Antibody Fv against the TonB C-terminal domain-containing protein from Pedobacter

The surface covered by this antibody is a mostly greasy strip: an exposed loop runs through its middle, with a short stretch of helix and a strand edge on one side and a second, more polar loop on the other. The target is a TonB C-terminal domain-containing protein from Pedobacter, and the binder is an antibody Fv, a heavy-chain and a light-chain variable domain. All structures and binding outcomes described here are computed; none is measured. Residues are numbered sequentially along each chain shown.

Target sequence: MKLLLTLLCTVICLTGLAQEKPQSDTTVYEFTVVQVMPKFKGGMKKFYEAVNANLQYPKGAKEAGIKGRVFLSFIVELDGRISNIKVDRKLGHGCDEAAIAAVQKTSFTEPAYYKDKPVRMLLNMPVGFGI

Starting design: VH: QVQLQQSGPELEKPGASVKISCKASGYDFTSYFMNWVKQSHGKSLEWIGLIAPLFGKISYNQKFRGKATLTVDKSSSTAYMDLLSLTSEDSAVYFCARMIFDNNVMDYWGSGTPVTVSS VL: DIELTQSPAIMSASPGEKVTMTCSASSSSIISHWYQQKSGTSPKRWIYDTSKLASGVPGRFSGSGSGNSYSLTISSVEAEDDATYYCQQIFDGTRTFGSGTKVEIK

The predicted pose of the binder on its target:
């Protein structure tokens, strides 16, 4: 009886410590699910303007008349930082790298929220060149 | 300025399908989400779903999966909703509504499309 | 299904009266939006992010609340406020509208 209770207590403590210690907020929510969108001062229009102000159109691409959009996705983190930037649709000619660099220089002031908690959220963003 | 022009009233029989249009003007169609909302006679509003035109991403209210299909034509700045297998319970006014990404609010609404399903 | 219940369903008020309507949910939310719909017309954005007034909304309107209960208040009603008011929240990705409060101005 005492040995069984000791084993049960030990298992509970070990499983509790392991689960709590590696407790992760790695879940990434879709923008359609969150209740509060991440914030940028002046709204998403100002965020796009900030990204565009950081954008350096590659000289070779501009001279070759390369126009279009690079499609990025990235994570808005719990502190509003942007991480894990991926190119979902390329334009090429150095534009993809320029788009990543432009977004890397920005961050949100507040994260997304779901059920009263800050959450990580996937954001999709087109970045235009010559359009 | 911003306008959402919906197609006219529909009168259909049970079992038919109908396609409702919502033509957007006065803004960049691909920069906003388009919602569809049902308002039954004398009743509240029910959200059907949304479509993000630029990405082609769609989110449905589970209640309307299999009933409604959302599409867009980016070249004409027009959103569409197909209603399938109509019943009298589908008789309602259907609104399109633009949604601002920043705060998930529906800021401009179409005039509504009445759909009447008669036996 | 999560329902948003608004109270009262219908109210009458005289010009100058203060009116308050509530939006209650079976599940907690962080934020509520409000729409005004006049008879025979489309809804209009009225209050967003719980307490922010849409452009053109008179200052006599205010919104507040958190969790399971949100309120819209008109400090001194006017004839033009005759309408139905709907709250709206998001639950598991579903945009859910309240049952509505019809305000009739006498």
């Amino acid at each position: 009886m005492k040995l069984l209770l000791t084993l049960l207590c030990t298992v509970i403590c070990l499983t509790g410590l392991a689960q709590e210690k590696p407790q992760s907020d790695t879940t990434v929510y879709e923008f359609t699910v969150v209740q509060v969108m991440p914030k940028f001062k002046g709204g998403m229009k100002k965020f796009y303007e900030a990204v565009n102000a950081n954008l350096q159109y590659p000289k070779g691409a501009k001279e070759a008349g390369i126009k279009g959009r690079v499609f990025l996705s990235f994570i808005v983190e719990l502190d509003g930082r942007i991480s894990n930037i991926k190119v979902d649709r390329k334009l090429g000619h150095g534009c993809d790298e320029a788009a990543i660099a432009a977004v890397q220089k920005t961050s949100f002031t507040e994260p997304a929220y779901y059920k009263d908690k800050p959450v990580r959220m996937l954001l999709n963003m087109p970045v235009g060149f010559g359009i | 300025q911003v306008q959402l022009q919906q197609s006219g009233p529909e009168l259909e029989k049970p079992g038919a399908s109908v396609k409702i249009s919502c033509k957007a003007s006065g803004y960049d169609f691909t920069s906003y989400f388009m919602n569809w909302v049902k308002q039954s006679h004398g009743k509240s509003l029910e959200w059907i779903g949304l479509i993000a035109p630029l990405f082609g991403k769609i989110s449905y209210n589970q209640k309307f999966r299999g009933k409604a299909t959302l599409t867009v034509d980016k070249s004409s700045s027009t959103a569409y909703m197909d209603l399938l297998s109509l019943t009298s319970e589908d008789s309602a006014v259907y609104f399109c509504a633009r949604m601002i990404f920043d705060n998930n609010v529906m800021d401009y609404w179409g005039s509504g499309t009445p759909v009447t399903v008669s036996s | 299904d999560i329902e948003l219940t608004q109270s009262p369903a219908i109210m009458s008020a005289s010009p100058g009266e203060k009116v308050t309507m509530t939006c209650s949910a079976s599940s907690s939310s962080i934020i509520s939006h409000w729409y005004q719909q006049k008879s025979g017309t489309s809804p209009k954005r009225w209050i967003y992010d719980t307490s922010k007034l849409a452009s053109g909304v008179p200052g006599r309107f205010s919104g507040s609340g958190s969790g399971n209960s949100y309120s819209l208040t008109i400090s001194s009603v006017e004839a033009e406020d005759d309408a139905t008011y709907y709250c709206q929240q998001i639950f598991d990705g579903t945009r859910t509208f309240g049952s509505g409060t019809k305000v009739e101005i006498k």

The central target loop runs from Phe31 to Met37. The helix offers Met44, Lys45 and Tyr48, the strands offer Phe71 and Asn124 to Pro126, and the polar loop spans Tyr113 to Asp116. In the starting model, heavy-chain CDRs cover the helix, the strands and the start of the central loop, while light-chain CDR1 and CDR3 cover the rest of that loop and the polar one. Each trial is compared with the baseline, the best design so far.

Trial 1 combines heavy-chain Phe33→Tyr, heavy-chain Lys57→Ile and light-chain Ser29→Leu. Phe33 (CDR1) packs against target Phe31. Lys57 (CDR2) does too, and pairs its charge with target Glu30. Ser29 (CDR1) only grazes Gln35 and Asp116. Computed binding is essentially unchanged, so the baseline stays. Tyr33 and Ile57 both still pack on Phe31, while Leu29 finds no lasting contact. The kept hydrophobic contact may offset the lost salt bridge.

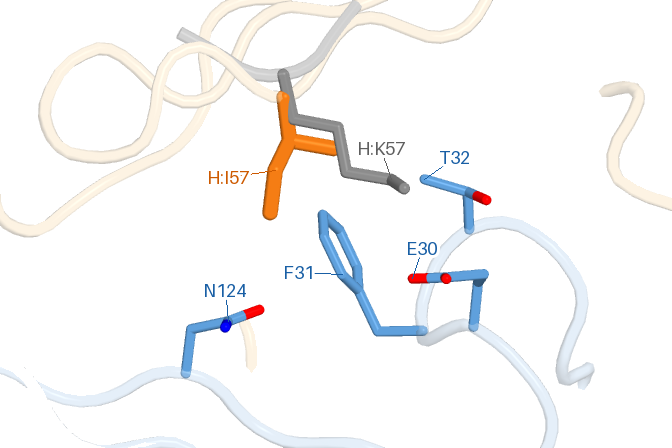
Heavy-chain Lys57→Ile beside target Glu30, Phe31, Thr32 and Asn124, with the old side chain in gray, the new one in orange and the target's residues in blue. Here and below, any dashes link polar atoms that lie close in one sampled model; the description keeps to bonds found in a majority of the models.

Trial 2 is a single mutation, light-chain Phe91→Tyr, in CDR3. Phe91 has no steady contact with the target. The change is predicted to be harmless, neither raising nor lowering affinity, and the baseline stays. Tyr91 now packs on target Lys115, and heavy-chain Asn104 gains a hydrogen bond to the backbone of Val34, but heavy-chain Phe55 loses Pro126. These small shifts may simply cancel.

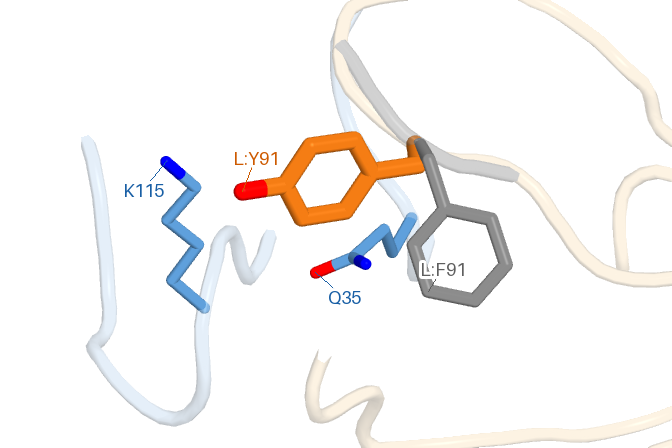
Light-chain Phe91→Tyr beside target Gln35 and Lys115.

Trial 3 tests heavy-chain Asp102→Ser, in CDR3. Asp102 packs on target Gly43 and Met44, and its side chain hydrogen-bonds to the backbone of Met44. Predicted affinity falls, and the mutation is dropped. Ser102 still packs on Met44 but loses the hydrogen bond and Gly43, while heavy-chain Asn104 loses Met37. The shorter, uncharged serine probably cannot replace what the aspartate provides.

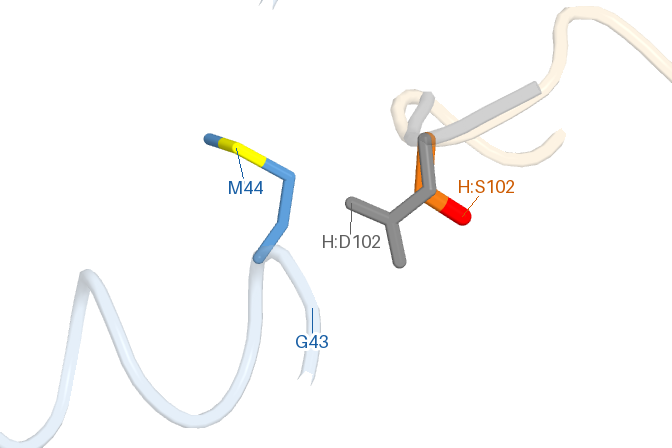
Heavy-chain Asp102→Ser beside target Gly43 and Met44.

Trial 4 joins heavy-chain Ala52→Lys (CDR2) with light-chain Ile30→Val (CDR1) and Ile90→Leu (CDR3). Ala52 lightly touches target Phe31. Ile30 packs on Val36, Tyr113 and Asp116, and Ile90 packs on Gln35 and hydrogen-bonds to it through its own backbone. Computed binding goes down, so the baseline stays. Leu90 keeps both contacts; Val30 gives up Tyr113 but reaches Gln35 and Lys115. Lys52 makes no steady contact, and a long charged side chain may fit poorly where a small one sat, though the trial does not isolate it.

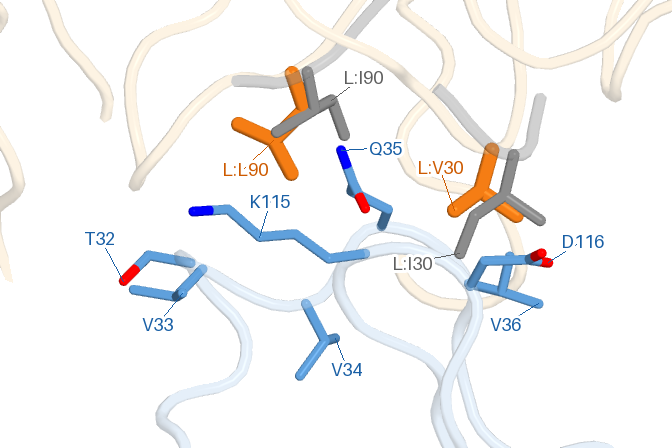
Light-chain Ile30→Val and Ile90→Leu beside target residues Thr32 to Val36, Lys115 and Asp116.

Trial 5 changes heavy-chain Phe29→Tyr, in CDR1, where the phenylalanine has no steady target contact. Predicted affinity rises, and Tyr29 joins the baseline. The tyrosine does not touch the target either, so the contacts do not explain the gain.

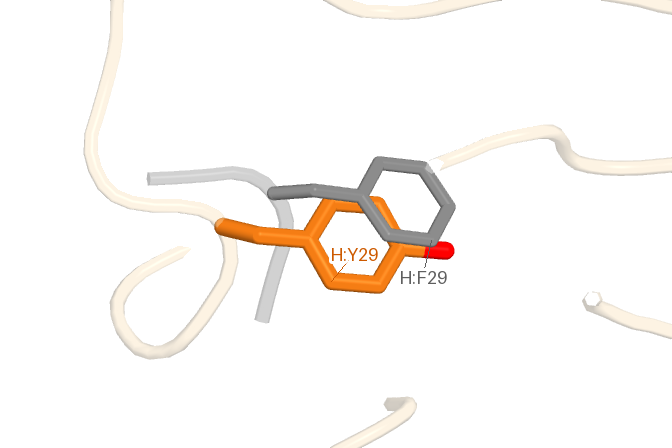
Heavy-chain Phe29→Tyr, with the old binder laid onto the new pose and no target residue close enough to be drawn.

Trial 6 brings together heavy-chain Ala52→Phe, heavy-chain Asn104→Ala and light-chain Ile30→Tyr. Ala52 again only brushes target Phe31, and Asn104 (CDR3) packs on Met37. In this baseline Ile30 packs broadly, on Gln35, Val36 and Tyr113 through Asp116. The combination is predicted to be strongly harmful and is not kept. Phe52 has no steady contact, Ala104 only grazes Met37, and Tyr30 retains Asp116 alone. Crowding by the large ring at position 52 is one possible cause, but the three mutations cannot be separated.

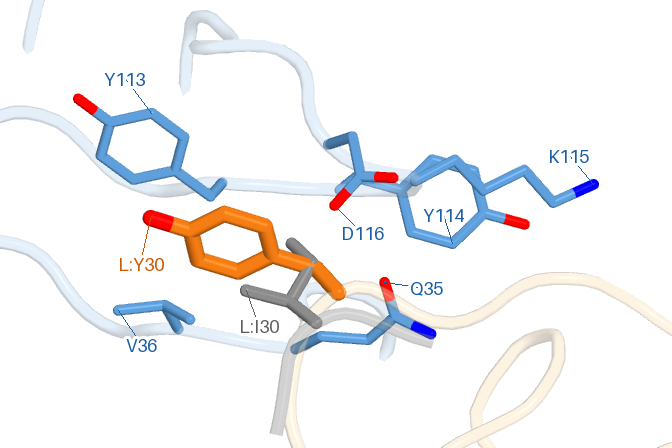
Light-chain Ile30→Tyr beside target Gln35, Val36 and Tyr113 to Asp116.

Trial 7 pairs heavy-chain Ser31→Phe (CDR1) with light-chain Ile90→Asn and Phe91→Tyr. Ser31 just reaches target Tyr48, Ile90 packs on Gln35 and bonds to it through its backbone, and Phe91 lightly touches Gln35. Computed binding goes up by a large margin, and all three mutations enter the baseline. Phe31 of the heavy chain now packs on Met44, Lys45 and Tyr48. The Asn90 side chain hydrogen-bonds to the backbone of Val34, while Tyr91 packs on Lys115 and Asp116 and shares a backbone hydrogen bond with Lys115. Light-chain Asp92 also gains contact with Tyr114. Some heavy-chain packing is lost, including Phe101 on Met44. The added aromatic surface and polar bonding plausibly help together; Phe91→Tyr alone changed nothing in the earlier background.

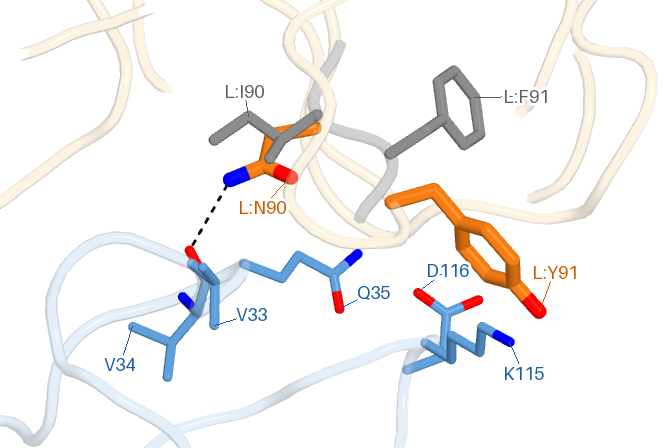
Light-chain Ile90→Asn and Phe91→Tyr beside target Val33, Val34, Gln35, Lys115 and Asp116.

Trial 8 introduces heavy-chain Ser59→Asp (CDR2) with light-chain Ser28→Asp and Ile30→Asn (both CDR1). Ser59 lightly touches target Thr32 and Val33, Ser28 lightly touches Asp116, and Ile30 packs on Tyr113 and Asp116. Predicted affinity falls, and the baseline stays. Asp59 touches the same two residues as before, Asp28 has no steady contact, and Asn30 only skims Gln35 and Asp116. Placing a negative charge at position 28, near target Asp116, may contribute through repulsion.

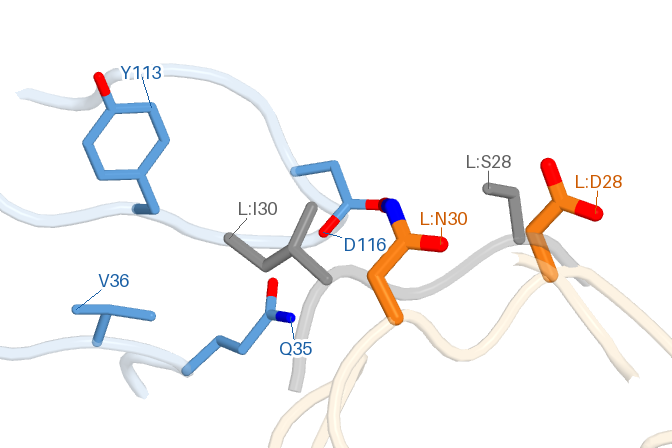
Light-chain Ile30→Asn and Ser28→Asp beside target Gln35, Val36, Tyr113 and Asp116.

Trial 9 combines heavy-chain Leu54→Phe (CDR2), heavy-chain Asn104→Gln and light-chain Ile30→Arg. Leu54 packs on target Phe71 and Pro126, Asn104 lightly touches Val34 and Gln35, and Ile30 packs on Tyr113 and Asp116. There is no real change in computed binding, and the set is not carried forward. Arg30 forms a salt bridge with Asp116 and spreads onto Gln35 and Val36, and the Gln104 side chain bonds to the backbones of Val34 and Gln35. Yet Phe54 trades Phe71 for Arg69, and heavy-chain Phe55 loses Phe71 and Met125. New polar contacts may be paid for by lost packing.

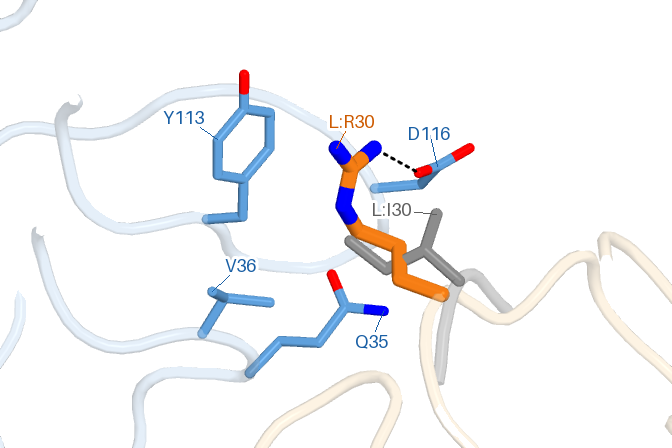
Light-chain Ile30→Arg beside target Gln35, Val36, Tyr113 and Asp116.

Trial 10 makes three heavy-chain mutations: Ala52→Leu, Lys57→His and Phe101→Tyr. Ala52 packs on target Phe31, Lys57 pairs with Glu30 and hydrogen-bonds to Asn124, and Phe101 (CDR3) packs on Phe31 and Met37. Predicted affinity drops sharply, and the baseline stays. Leu52 and His57 pack on Phe31, but both polar contacts of Lys57 are gone. Tyr101 leaves Phe31 for Met44 and Leu123 while holding Met37. Heavy-chain Phe33 and Leu54 also lose packing. The bulkier leucine may crowd its surroundings, but no single mutation can be blamed.

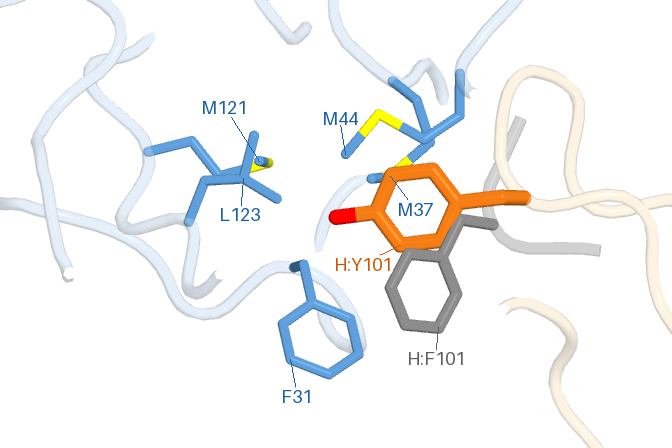
Heavy-chain Phe101→Tyr beside target Phe31, Met37, Met44, Met121 and Leu123.

Trial 11 is light-chain Ile30→Leu alone, at a residue packing on target Tyr113 and Asp116. It is predicted to be harmless, with no gain to carry forward. Leu30 keeps those contacts and adds Gln35 and Val36, and light-chain Ser28 gains a hydrogen bond to Asp116. Leucine and isoleucine are similar in size and greasiness, which fits the flat result.

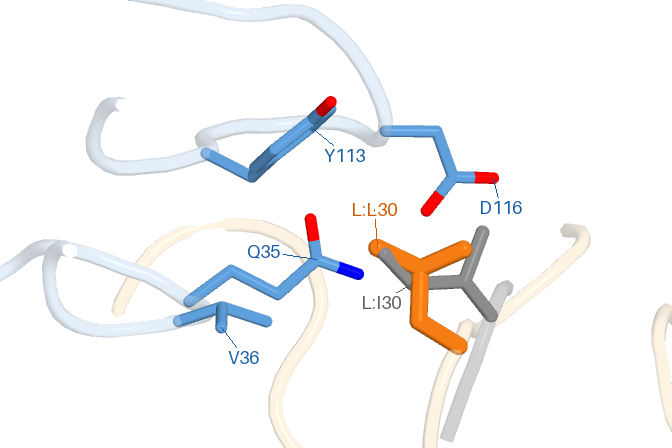
Light-chain Ile30→Leu beside target Gln35, Val36, Tyr113 and Asp116.

Trial 12 applies heavy-chain Leu54→Ala and Phe55→Val with light-chain Ile31→Phe (CDR1). Leu54 packs on target Phe71 and Pro126; Phe55 covers Phe31, Phe71 and Asn124 to Pro126; Ile31 lightly touches Val36. The combination is predicted to be helpful, and it becomes the baseline. Ala54 keeps Pro126, Val55 keeps all but Pro126, and Phe31 of the light chain packs firmly on Val36. Heavy-chain Thr30 and Phe33 gain Tyr48 and Met37, whereas Lys57 loses its polar contacts. Smaller CDR2 side chains may allow a better overall fit, though the light-chain aromatic could matter as much.

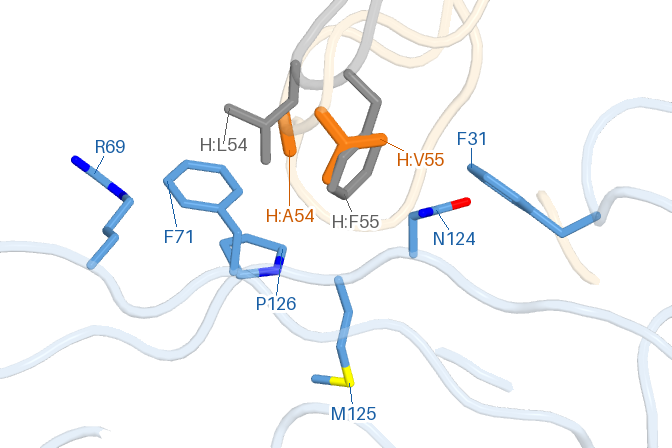
Heavy-chain Phe55→Val and Leu54→Ala beside target Phe31, Arg69, Phe71, Asn124, Met125 and Pro126.

Trial 13 changes light-chain Ile30→Pro alone. Ile30 packs here on target Gln35, Val36 and Tyr113. Computed binding holds level, and the baseline stays. Pro30 keeps only Gln35, and light-chain Ser29 loses a backbone hydrogen bond to Asp116. The lost contacts apparently contribute little to the prediction.

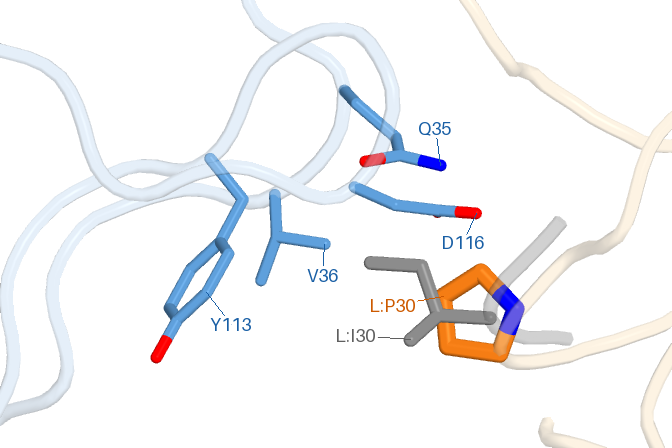
Light-chain Ile30→Pro beside target Gln35, Val36, Tyr113 and Asp116.

Trial 14 combines heavy-chain Phe33→His, Val55→Ile and Asn103→Ser. Phe33 packs on target Phe31, Thr32 and Met37; Val55 packs on Phe31, Phe71, Asn124 and Met125; Asn103 (CDR3) skims Gln35 and Val36. The set is predicted to be very harmful and is rejected. The whole pose shifts: His33 keeps only Phe31, Ile55 only Asn124, and Ser103 nothing steady. New salt bridges from heavy-chain Asp28 to Arg69 and Lys57 to Glu30 do not compensate. The more polar histidine may suit this greasy patch poorly, but the shift blurs any single cause.

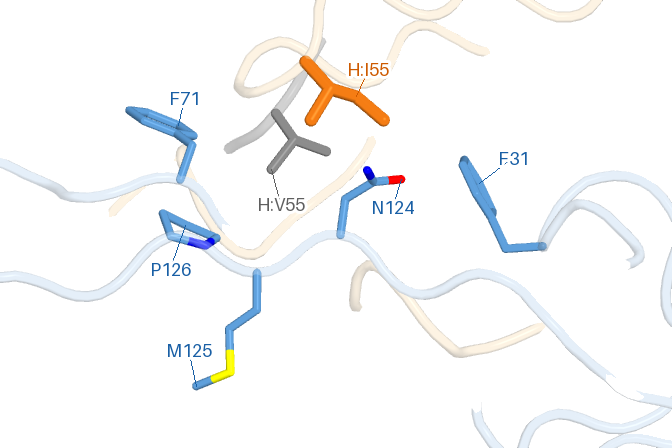
Heavy-chain Val55→Ile beside target Phe31, Phe71, Asn124, Met125 and Pro126.

The best design overall is therefore the one from trial 12, with computed binding far above the start and a confidently predicted interface.

Final design: VH: QVQLQQSGPELEKPGASVKISCKASGYDYTFYFMNWVKQSHGKSLEWIGLIAPAVGKISYNQKFRGKATLTVDKSSSTAYMDLLSLTSEDSAVYFCARMIFDNNVMDYWGSGTPVTVSS VL: DIELTQSPAIMSASPGEKVTMTCSASSSSIFSHWYQQKSGTSPKRWIYDTSKLASGVPGRFSGSGSGNSYSLTISSVEAEDDATYYCQQNYDGTRTFGSGTKVEIK

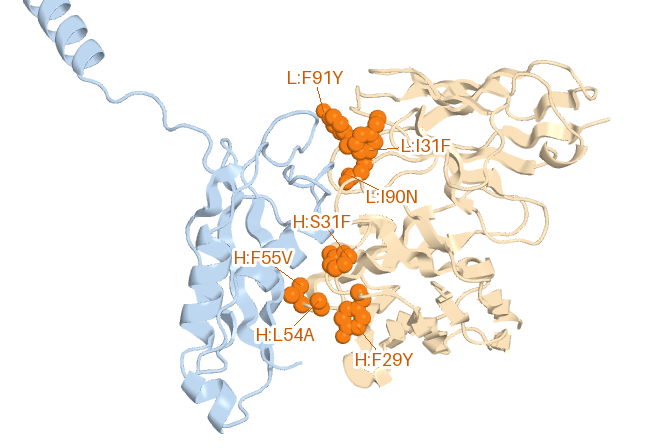
The whole final complex, with the target in pale blue, the binder in pale orange and the side chains that differ from the start as orange spheres.

What this target wants, as far as the predictions favor, is an aromatic and hydrophobic heavy-chain face joined to a more polar light-chain edge. Heavy-chain position 31 favors phenylalanine over the helix, and position 33 an aromatic ring against target Phe31: tyrosine is tolerated, while histidine appears only in a failed combination. Alanine at 54 and valine at 55 look favorable together, though untested apart. Heavy-chain Asp102 has the clearest support, since its replacement by serine alone is harmful. Position 52 is best left as alanine; lysine, phenylalanine and leucine all appear in losing sets, never alone. On the light chain, Asn90 and Tyr91 suit the central and polar loops, and Phe31 suits Val36, each with credit shared among mutations made together. Position 30 is forgiving, as leucine and proline change nothing, so it is a poor place to seek gains. Extra negative charge near target Asp116 is best avoided, and a new salt bridge should not be expected to make up for lost hydrophobic packing.